Student: The site on this HMA domain-containing protein from Flavobacteriaceae mixes exposed backbone, charged side chains and small nonpolar patches. How can a nanobody repay the cost of stripping water from so many polar groups?

The target: MKKLIIICLLIAPLSLSAQSEKNVKSNFEVNGNCEMCKKRIEKAALSVKGVKMVIWDIPSNIITVTHNTSKAPLRNIQKAIADVGHDTPLVKASDEVYNELPMCCLYERKIE

The starting nanobody: EVQLVESGGGLVQAGGSLRLSCVASGITISNHYMAWYRQPPGNERDWVATISGGAIFYADSVKGRFTVSRDNAKNTLYLQMNSLEPEDTATYYCWDRKYYIWGQGTLVTVSS

The two are predicted to dock like this:
């Protein structure tokens, strides 16, 4: 008795995850005081792959980012900003990095 | 013990209105930098509006339709939402920067 074992090579074409090709404009708070903060914050946000444009507004403390949401989710952008000493709503800067900021950049951080 | 509690969410037809409340306990919120954020289903939490002292700022997508106010006697932050659209469907969160705390959120569903 010949048993023909047909091994079905399941070459399931791995569906490409549908990455959003669309850049969107998003906003969130970034704590900071001054033009030196603005330069630091904007540089950090722009360093994230998938971020196209960044403007941080001193009076409102609101950053506007134009970004690809798949490549640069908001939490990743906020982490990059927090890593250079500026608190965001989803990620706080470490005390160590915050305390190393220039004196004019030591924005108020109240706990209590 | 410090807590923010949102309420006033629900189901509303497009063109309708809702008023959200954020009641603070364990703290007094007068003059705090506070904000409303929203998280649409399957999306990231995005900034809606900020009140800081006497200054109020709005995201472009809600300007002219939403109004933030604060009642110090009731220790409550409000979001009046008018001319609601299906794209306003989200969980709405209150955030206090001074204490770095979020509320638990209130769901707003806008049907067409």
């Amino acid at each position: 008795m010949k048993k023909l074992i047909i091994i079905c090579l399941l070459i399931a074409p791995l569906s490409l995850s549908a990455q959003s090709e669309k850049n969107v404009k998003s906003n969130f708070e970034v704590n900071g005081n001054c033009e030196m903060c603005k330069k630091r914050i904007e540089k950090a946000a722009l360093s994230v792959k998938g971020v196209k444009m960044v403007i941080w507004d001193i009076p409102s403390n609101i950053i506007t980012v134009t970004h690809n949401t798949s490549k640069a989710p908001l939490r990743n952008i906020q982490k990059a900003i927090a890593d250079v000493g500026h608190d965001t709503p989803l990620v706080k800067a470490s005390d160590e990095v915050y305390n190393e900021l220039p004196m004019c950049c030591l924005y108020e951080r109240k706990i209590e | 013990e410090v807590q923010l509690v949102e309420s006033g969410g629900g189901l509303v037809q497009a063109g309708g209105s809702l008023r959200l409340s954020c009641v603070a306990s364990g703290i007094t919120i007068s003059n705090h930098y506070m904000a409303w954020y929203r998280q649409p289903p399957g999306n990231e939490r995005d900034w809606v509006a900020t009140i800081s002292g006497g200054a109020i700022f709005y995201a472009d997508s809600v300007k002219g339709r939403f109004t933030v106010s604060r009642d110090n006697a009731k220790n409550t932050l409000y979001l009046q939402m008018n001319s609601l659209e299906p794209e306003d469907t989200a969980t709405y969160y209150c955030w206090d920067r001074k204490y770095y705390i979020w509320g638990q959120g209130t769901l707003v569903t806008v049907s067409s």

Tutor: In principle, by giving those groups new partners while covering the nonpolar patches. The binding effects here are estimated from computed structures, and neither has been tested by experiment. Numbering runs sequentially along each chain, not by an antibody scheme.

Student: What does p.Thr50Phe/p.Tyr99Glu do? The binder's Thr50, in CDR2, grazes target Ile62, and its Tyr99, in CDR3, rests on target Glu112.

Tutor: It ranks far worse than the start, with no reliable pose. Phenylalanine may crowd the interface, or the new glutamate may repel Glu112; this step cannot separate them.

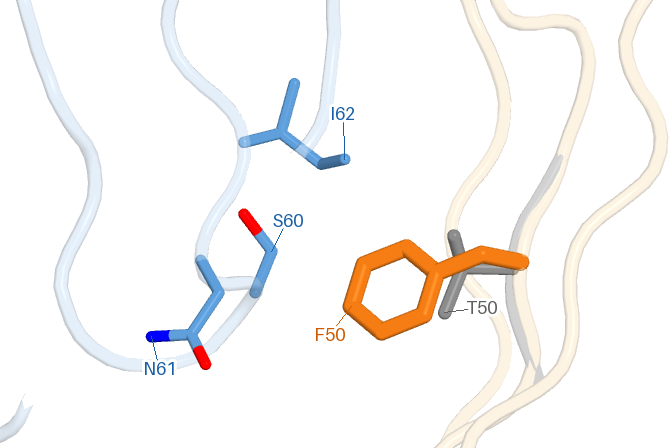
The p.Thr50Phe change overlaid near target Ser60, Asn61 and Ile62, with the old side chain gray, the new orange and target residues blue. Dashes in these pictures mark polar contacts in a single prediction; only those that persist from model to model count as bonds in the text.

Student: And p.Ala55Lys/p.Tyr100Asp? Ala55 in CDR2 has no lasting contact, while Tyr100 in CDR3 hydrogen-bonds to the target backbone at Thr88, Pro89, Val91 and Lys92, and packs against all but Val91.

Tutor: The predicted effect is strongly negative, and the placement becomes uncertain. Tyr100 has more to lose, though both changes are suspects.

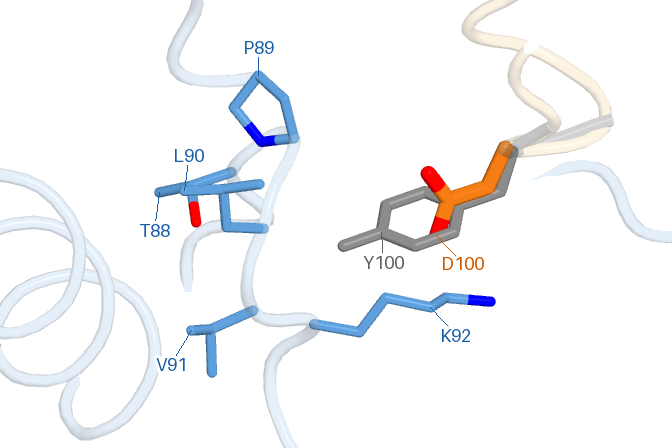
The p.Tyr100Asp change overlaid near target Thr88 to Lys92.

Student: What about p.Phe57Trp/p.Lys98Asp? Phe57 in CDR2 lies against target Pro59 and Ser60, and Lys98 in CDR3 against target Lys110.

Tutor: The modelled interface deteriorates sharply, leaving no trustworthy arrangement. The larger ring or the reversed charge could be responsible.

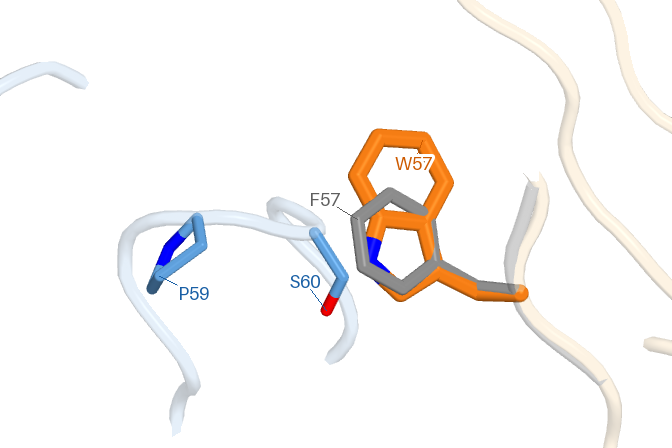
The p.Phe57Trp change overlaid near target Pro59 and Ser60.

Student: Does p.Tyr100Ser alone preserve tyrosine's hold on the target's Thr88 to Lys92 loop? It keeps a hydroxyl.

Tutor: It ranks far worse, without a dependable pose. Serine probably lacks both the reach and the ring surface to engage that loop.

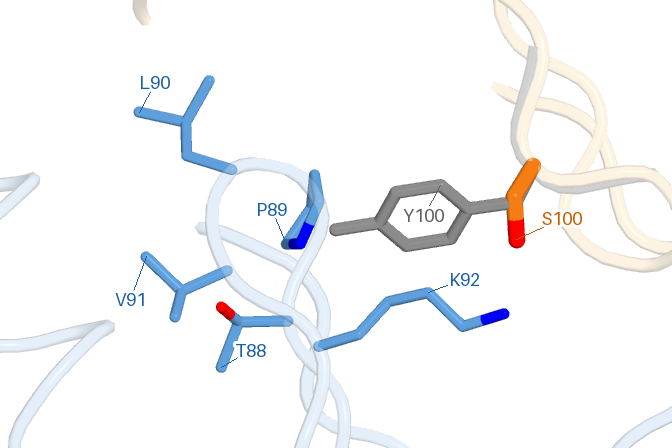
The p.Tyr100Ser change overlaid near target Thr88 to Lys92.

Student: Take p.Arg97Tyr, in CDR3. Arg97 forms a salt bridge with target Glu29, hydrogen-bonds to Asn31 and Asn61, and packs against Glu29 and Asn31.

Tutor: This is predicted to destabilize the complex greatly, and no clear pose emerges. Tyrosine is uncharged and presumably cannot serve three polar partners as a guanidinium group can.

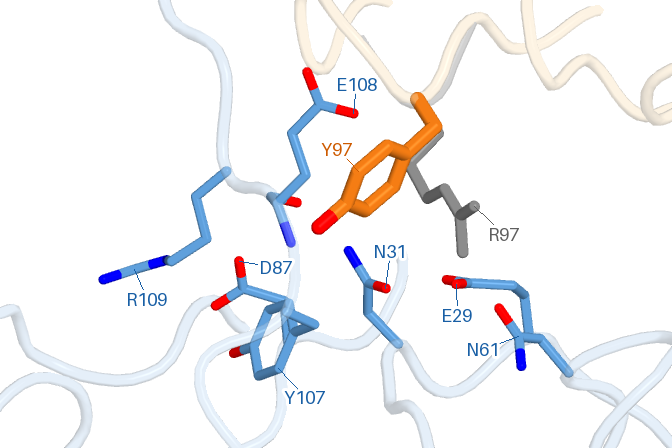
The p.Arg97Tyr change overlaid near target Glu29, Asn31 and Asn61.

Student: How does p.Phe57Leu fare, with an aliphatic side chain replacing the ring on target Pro59 and Ser60?

Tutor: Its predicted effect is heavily negative, with the binder's position unresolved. Hydrophobicity alone seems insufficient; a flat ring may fit this patch better.

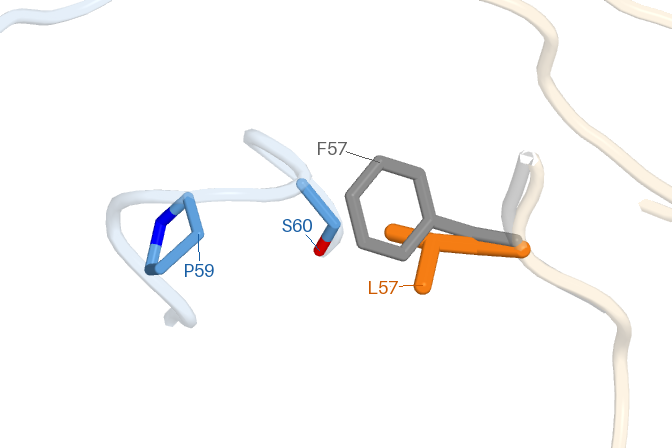
The p.Phe57Leu change overlaid near target Pro59 and Ser60.

Student: What of p.Lys98Asp by itself, at the contact with target Lys110?

Tutor: It ranks better and becomes the parent sequence. Asp98 still packs against Lys110. No salt bridge appears, but exchanging like charges for opposite ones plausibly helps. That points toward Trp57 as the trouble in the earlier pair.

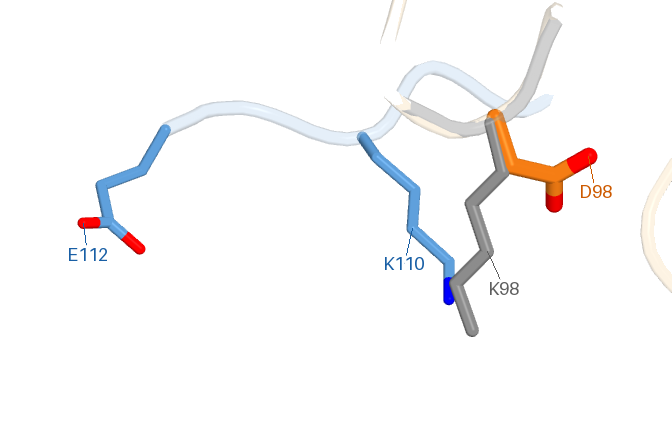
The p.Lys98Asp change beside target Lys110 and Glu112.

Student: On that parent sequence, Tyr100 keeps its four backbone partners and packs on target Pro89 and Lys92. Can p.Tyr100Gln stand in?

Tutor: The modelled interface deteriorates severely, and the pose is unreliable. Glutamine offers hydrogen bonds, but its flexible chain probably substitutes poorly for a rigid ring.

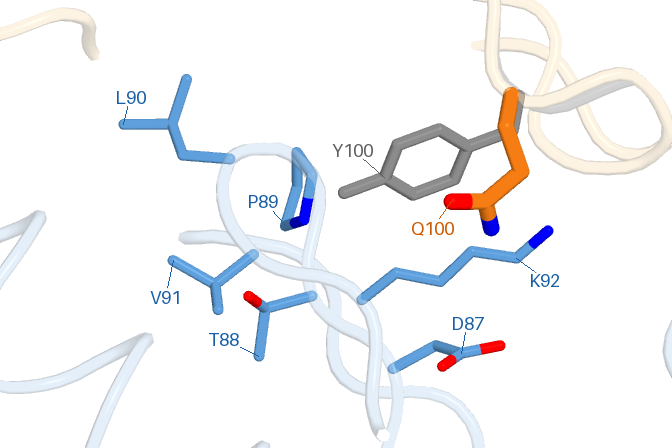
The p.Tyr100Gln change overlaid near target Asp87 to Lys92.

Student: Consider p.Tyr99Lys/p.Tyr100Leu. Tyr99 now only brushes target Lys110 and Glu112, while Tyr100 holds the Thr88 to Lys92 loop.

Tutor: The pair ranks far below the parent sequence, with no settled placement. Leucine's side chain cannot hydrogen-bond, a likely cost, but Lys99's share is unknown.

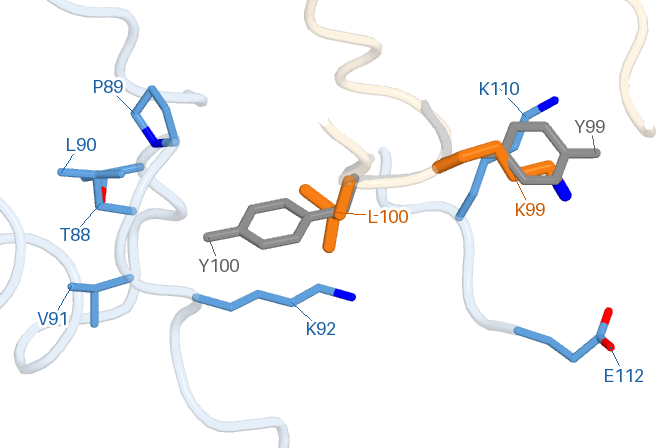
The p.Tyr99Lys/p.Tyr100Leu changes overlaid near target Thr88 to Lys92, Lys110 and Glu112.

Student: And p.Thr50Phe alone, where threonine just skims target Ile62?

Tutor: The predicted effect is strongly negative, and no credible pose remains. This change needs no help from Glu99 to do damage. A light contact need not mean there is room for a ring.

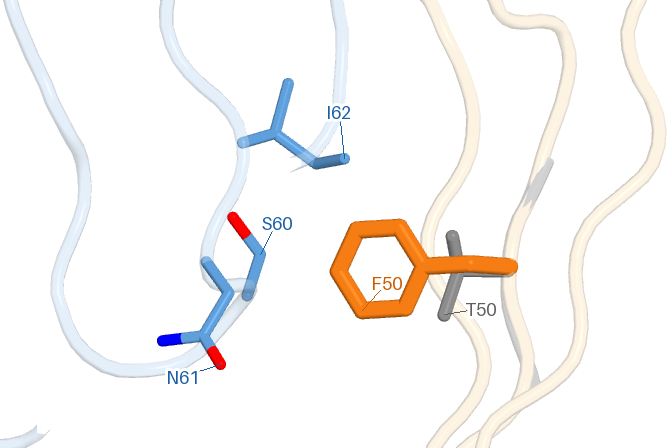
The p.Thr50Phe change overlaid near target Ser60, Asn61 and Ile62.

Student: Would p.Tyr100His, a polar ring, maintain the backbone bonds and the packing on target Pro89 and Lys92?

Tutor: It is predicted to destabilize the complex badly, leaving the pose in doubt. Histidine is shorter, so its polar atoms may miss the backbone that tyrosine reaches.

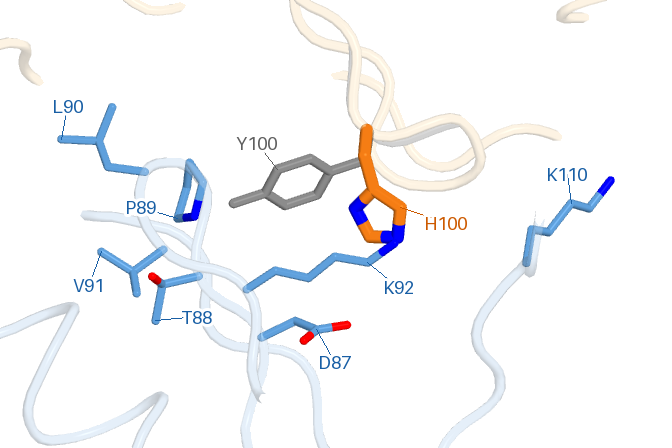
The p.Tyr100His change overlaid near target Asp87 to Lys92 and Lys110.

Student: What happens with p.Arg97Asn, given arginine's links to target Glu29, Asn31 and Asn61?

Tutor: It ranks far worse and finds no convincing position. An amide can hydrogen-bond, but it likely lacks the length and charge for this cluster.

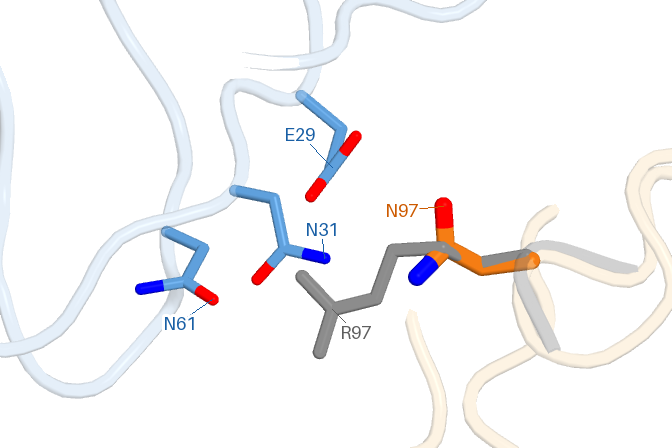
The p.Arg97Asn change overlaid near target Glu29, Asn31 and Asn61.

Student: How about p.Tyr33Phe/p.Phe57Trp? Tyr33 in CDR1 packs on target Glu29 and Asn61 and hydrogen-bonds to the Ser60 backbone; Phe57 covers Pro59 and Ser60.

Tutor: The modelled interface deteriorates greatly, with no secure pose. Phe33 has no hydroxyl to offer Ser60, and Trp57 may be too bulky; either could explain it.

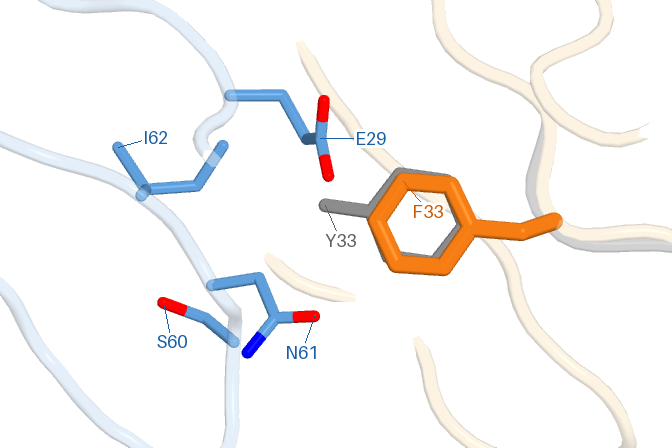
The p.Tyr33Phe change overlaid near target Glu29 and Ser60 to Ile62.

Student: Does p.Arg97Ser, placing a small hydroxyl toward target Glu29, Asn31 and Asn61, behave differently from the amide?

Tutor: It too ranks far worse, with an uncertain placement. Serine probably falls short of arginine's partners.

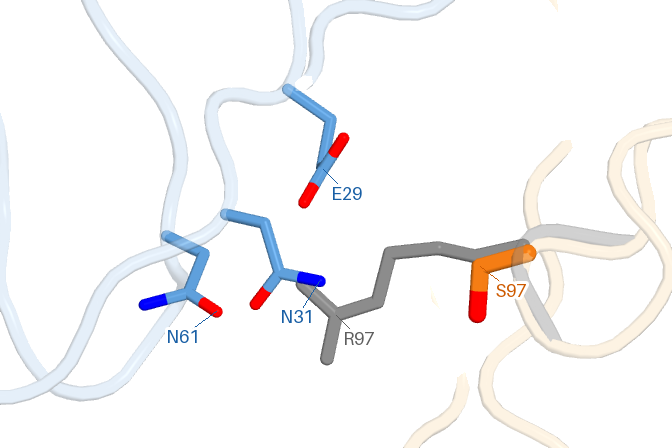
The p.Arg97Ser change overlaid near target Glu29, Asn31 and Asn61.

Student: And p.Arg97Pro, which trades those same contacts for a stiffer loop?

Tutor: The predicted effect is again strongly negative, without a well-defined pose. Proline brings neither charge nor hydrogen-bond donors, and may also distort CDR3.

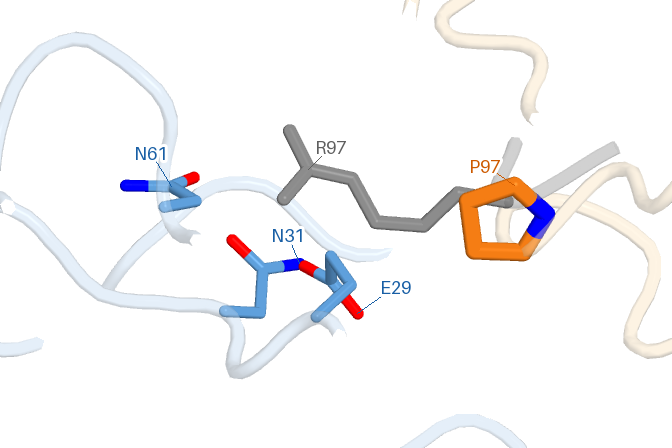
The p.Arg97Pro change overlaid near target Glu29, Asn31 and Asn61.

Student: What does p.Tyr33Arg/p.Phe57Tyr do? Tyr33 touches target Glu29, Ser60 and Asn61, and Phe57 sits on Pro59 and Ser60.

Tutor: The modelled interface improves, and both changes join Asp98 in the parent sequence. Arg33 forms a salt bridge with Glu29 and keeps the Ser60 backbone bond. Tyr57 packs on Ser60 and hydrogen-bonds to the Pro59 backbone.

Elsewhere, binder Thr50 gains a hydrogen bond to Glu29 and binder Tyr37 meets Pro89, while Arg97 stops packing on Glu29 but retains its salt bridge. Better pairing of the target's polar groups is the likely benefit, though neither change can claim it alone.

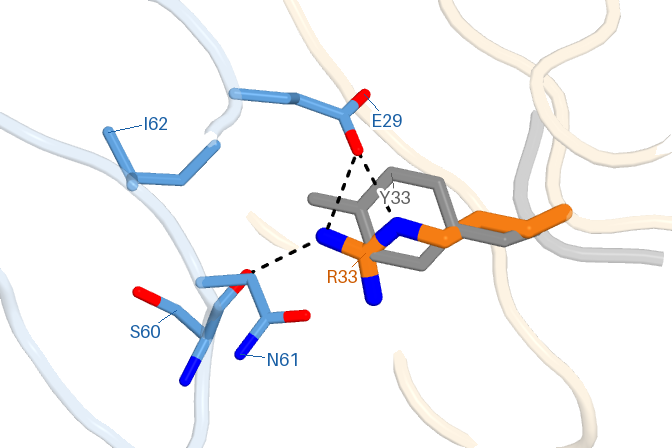
The p.Tyr33Arg change beside target Glu29 and Ser60 to Ile62.

Student: Could p.Tyr100Arg take over the backbone bonds along the target's Thr88 to Lys92 loop?

Tutor: It ranks far below the new parent sequence, and its pose cannot be trusted. Arginine has length and donors, so the ring's shape may be what is missing; nearby target Lys92 could also repel it.

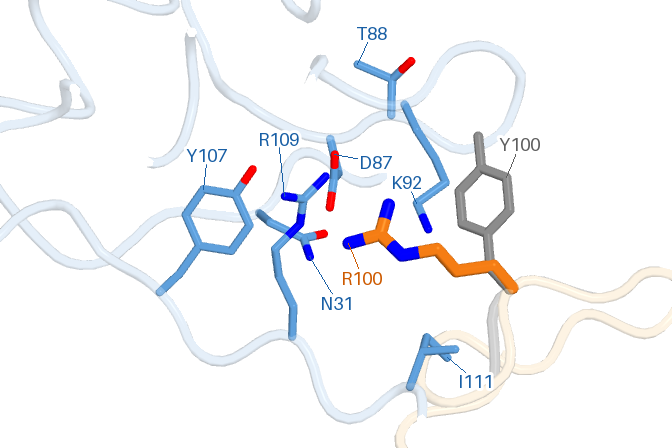
The p.Tyr100Arg change overlaid near target Asp87, Thr88 and Lys92.

Student: What about p.Tyr57Asp/p.Asp98Ser? Tyr57 engages target Pro59 and Ser60, and Asp98 lies against target Lys110.

Tutor: Together they are predicted to destabilize the complex substantially, although a pose survives. Asp57 scarcely reaches Ser60 and loses the Pro59 bond, Ser98 packs on target Ile111 instead of Lys110, and Tyr100 regains packing on Thr88. Losing the ring, the charge beside Lys110, or both probably accounts for it.

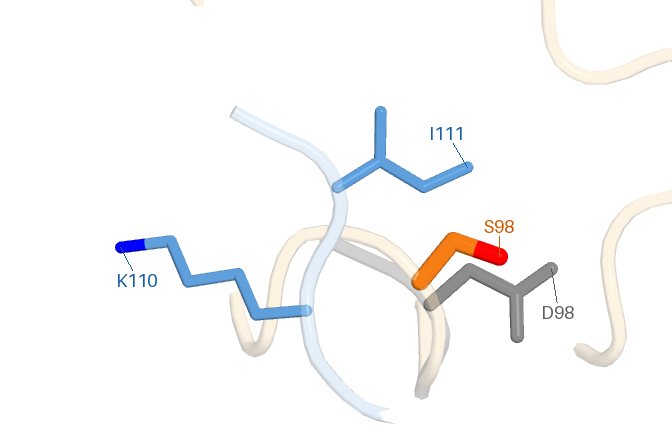
The p.Asp98Ser change beside target Lys110 and Ile111.

Student: And p.Tyr57Thr/p.Arg97Gln? Tyr57 contacts target Pro59 and Ser60, while Arg97 links Glu29, Asn31 and Asn61.

Tutor: The predicted effect is severely negative, with no reliable arrangement. A ring and a salt bridge go at once, so their separate costs are unknown.

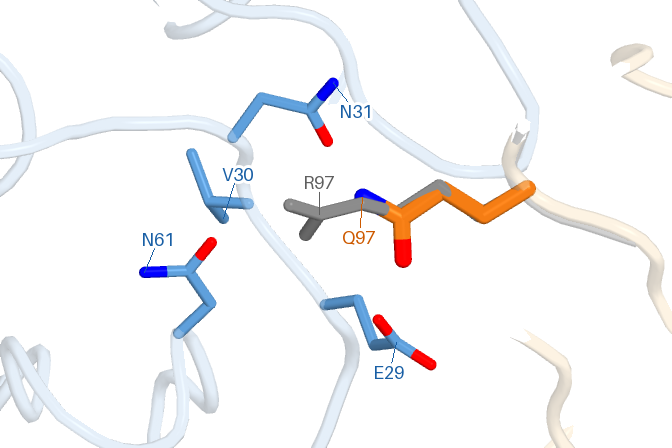
The p.Arg97Gln change overlaid near target Glu29 to Asn31 and Asn61.

Student: Which design comes out best overall?

Tutor: The one carrying p.Tyr33Arg/p.Phe57Tyr/p.Lys98Asp. It ranks far better than the start, and its interface is predicted with confidence.

Its sequence: EVQLVESGGGLVQAGGSLRLSCVASGITISNHRMAWYRQPPGNERDWVATISGGAIYYADSVKGRFTVSRDNAKNTLYLQMNSLEPEDTATYYCWDRDYYIWGQGTLVTVSS

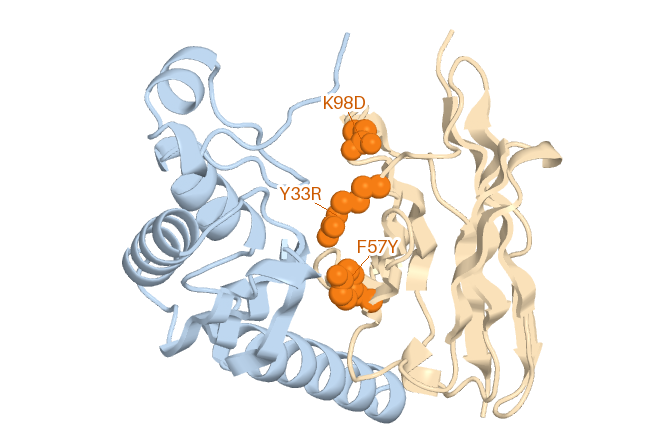
The whole final complex, with the target pale blue, the binder pale orange and side chains that differ from the start as orange spheres.

Student: So what does this target want from a binder?

Tutor: The predictions favor positive charge and hydrogen-bond donors around target Glu29, supplied by binder Arg33, Arg97 and Thr50, with Arg97 also reaching Asn31 and Asn61. They favor tyrosine at binder position 100 against the Thr88 to Lys92 loop, a six-membered aromatic ring at 57 beside Pro59 and Ser60, and aspartate over lysine at 98 near Lys110.

Binder Tyr37, Glu44, Asp46, Trp47 and Trp102 in the framework, with Trp95 in CDR3, add packing and mostly backbone hydrogen bonds around the target's Ser26 to Glu29 strand, Leu74 and Pro89, though no step tests them.

The predictions argue against a bulky ring at 50, leucine and probably tryptophan at 57, and replacing Arg97 or Tyr100, where every substitute tried ranks far worse.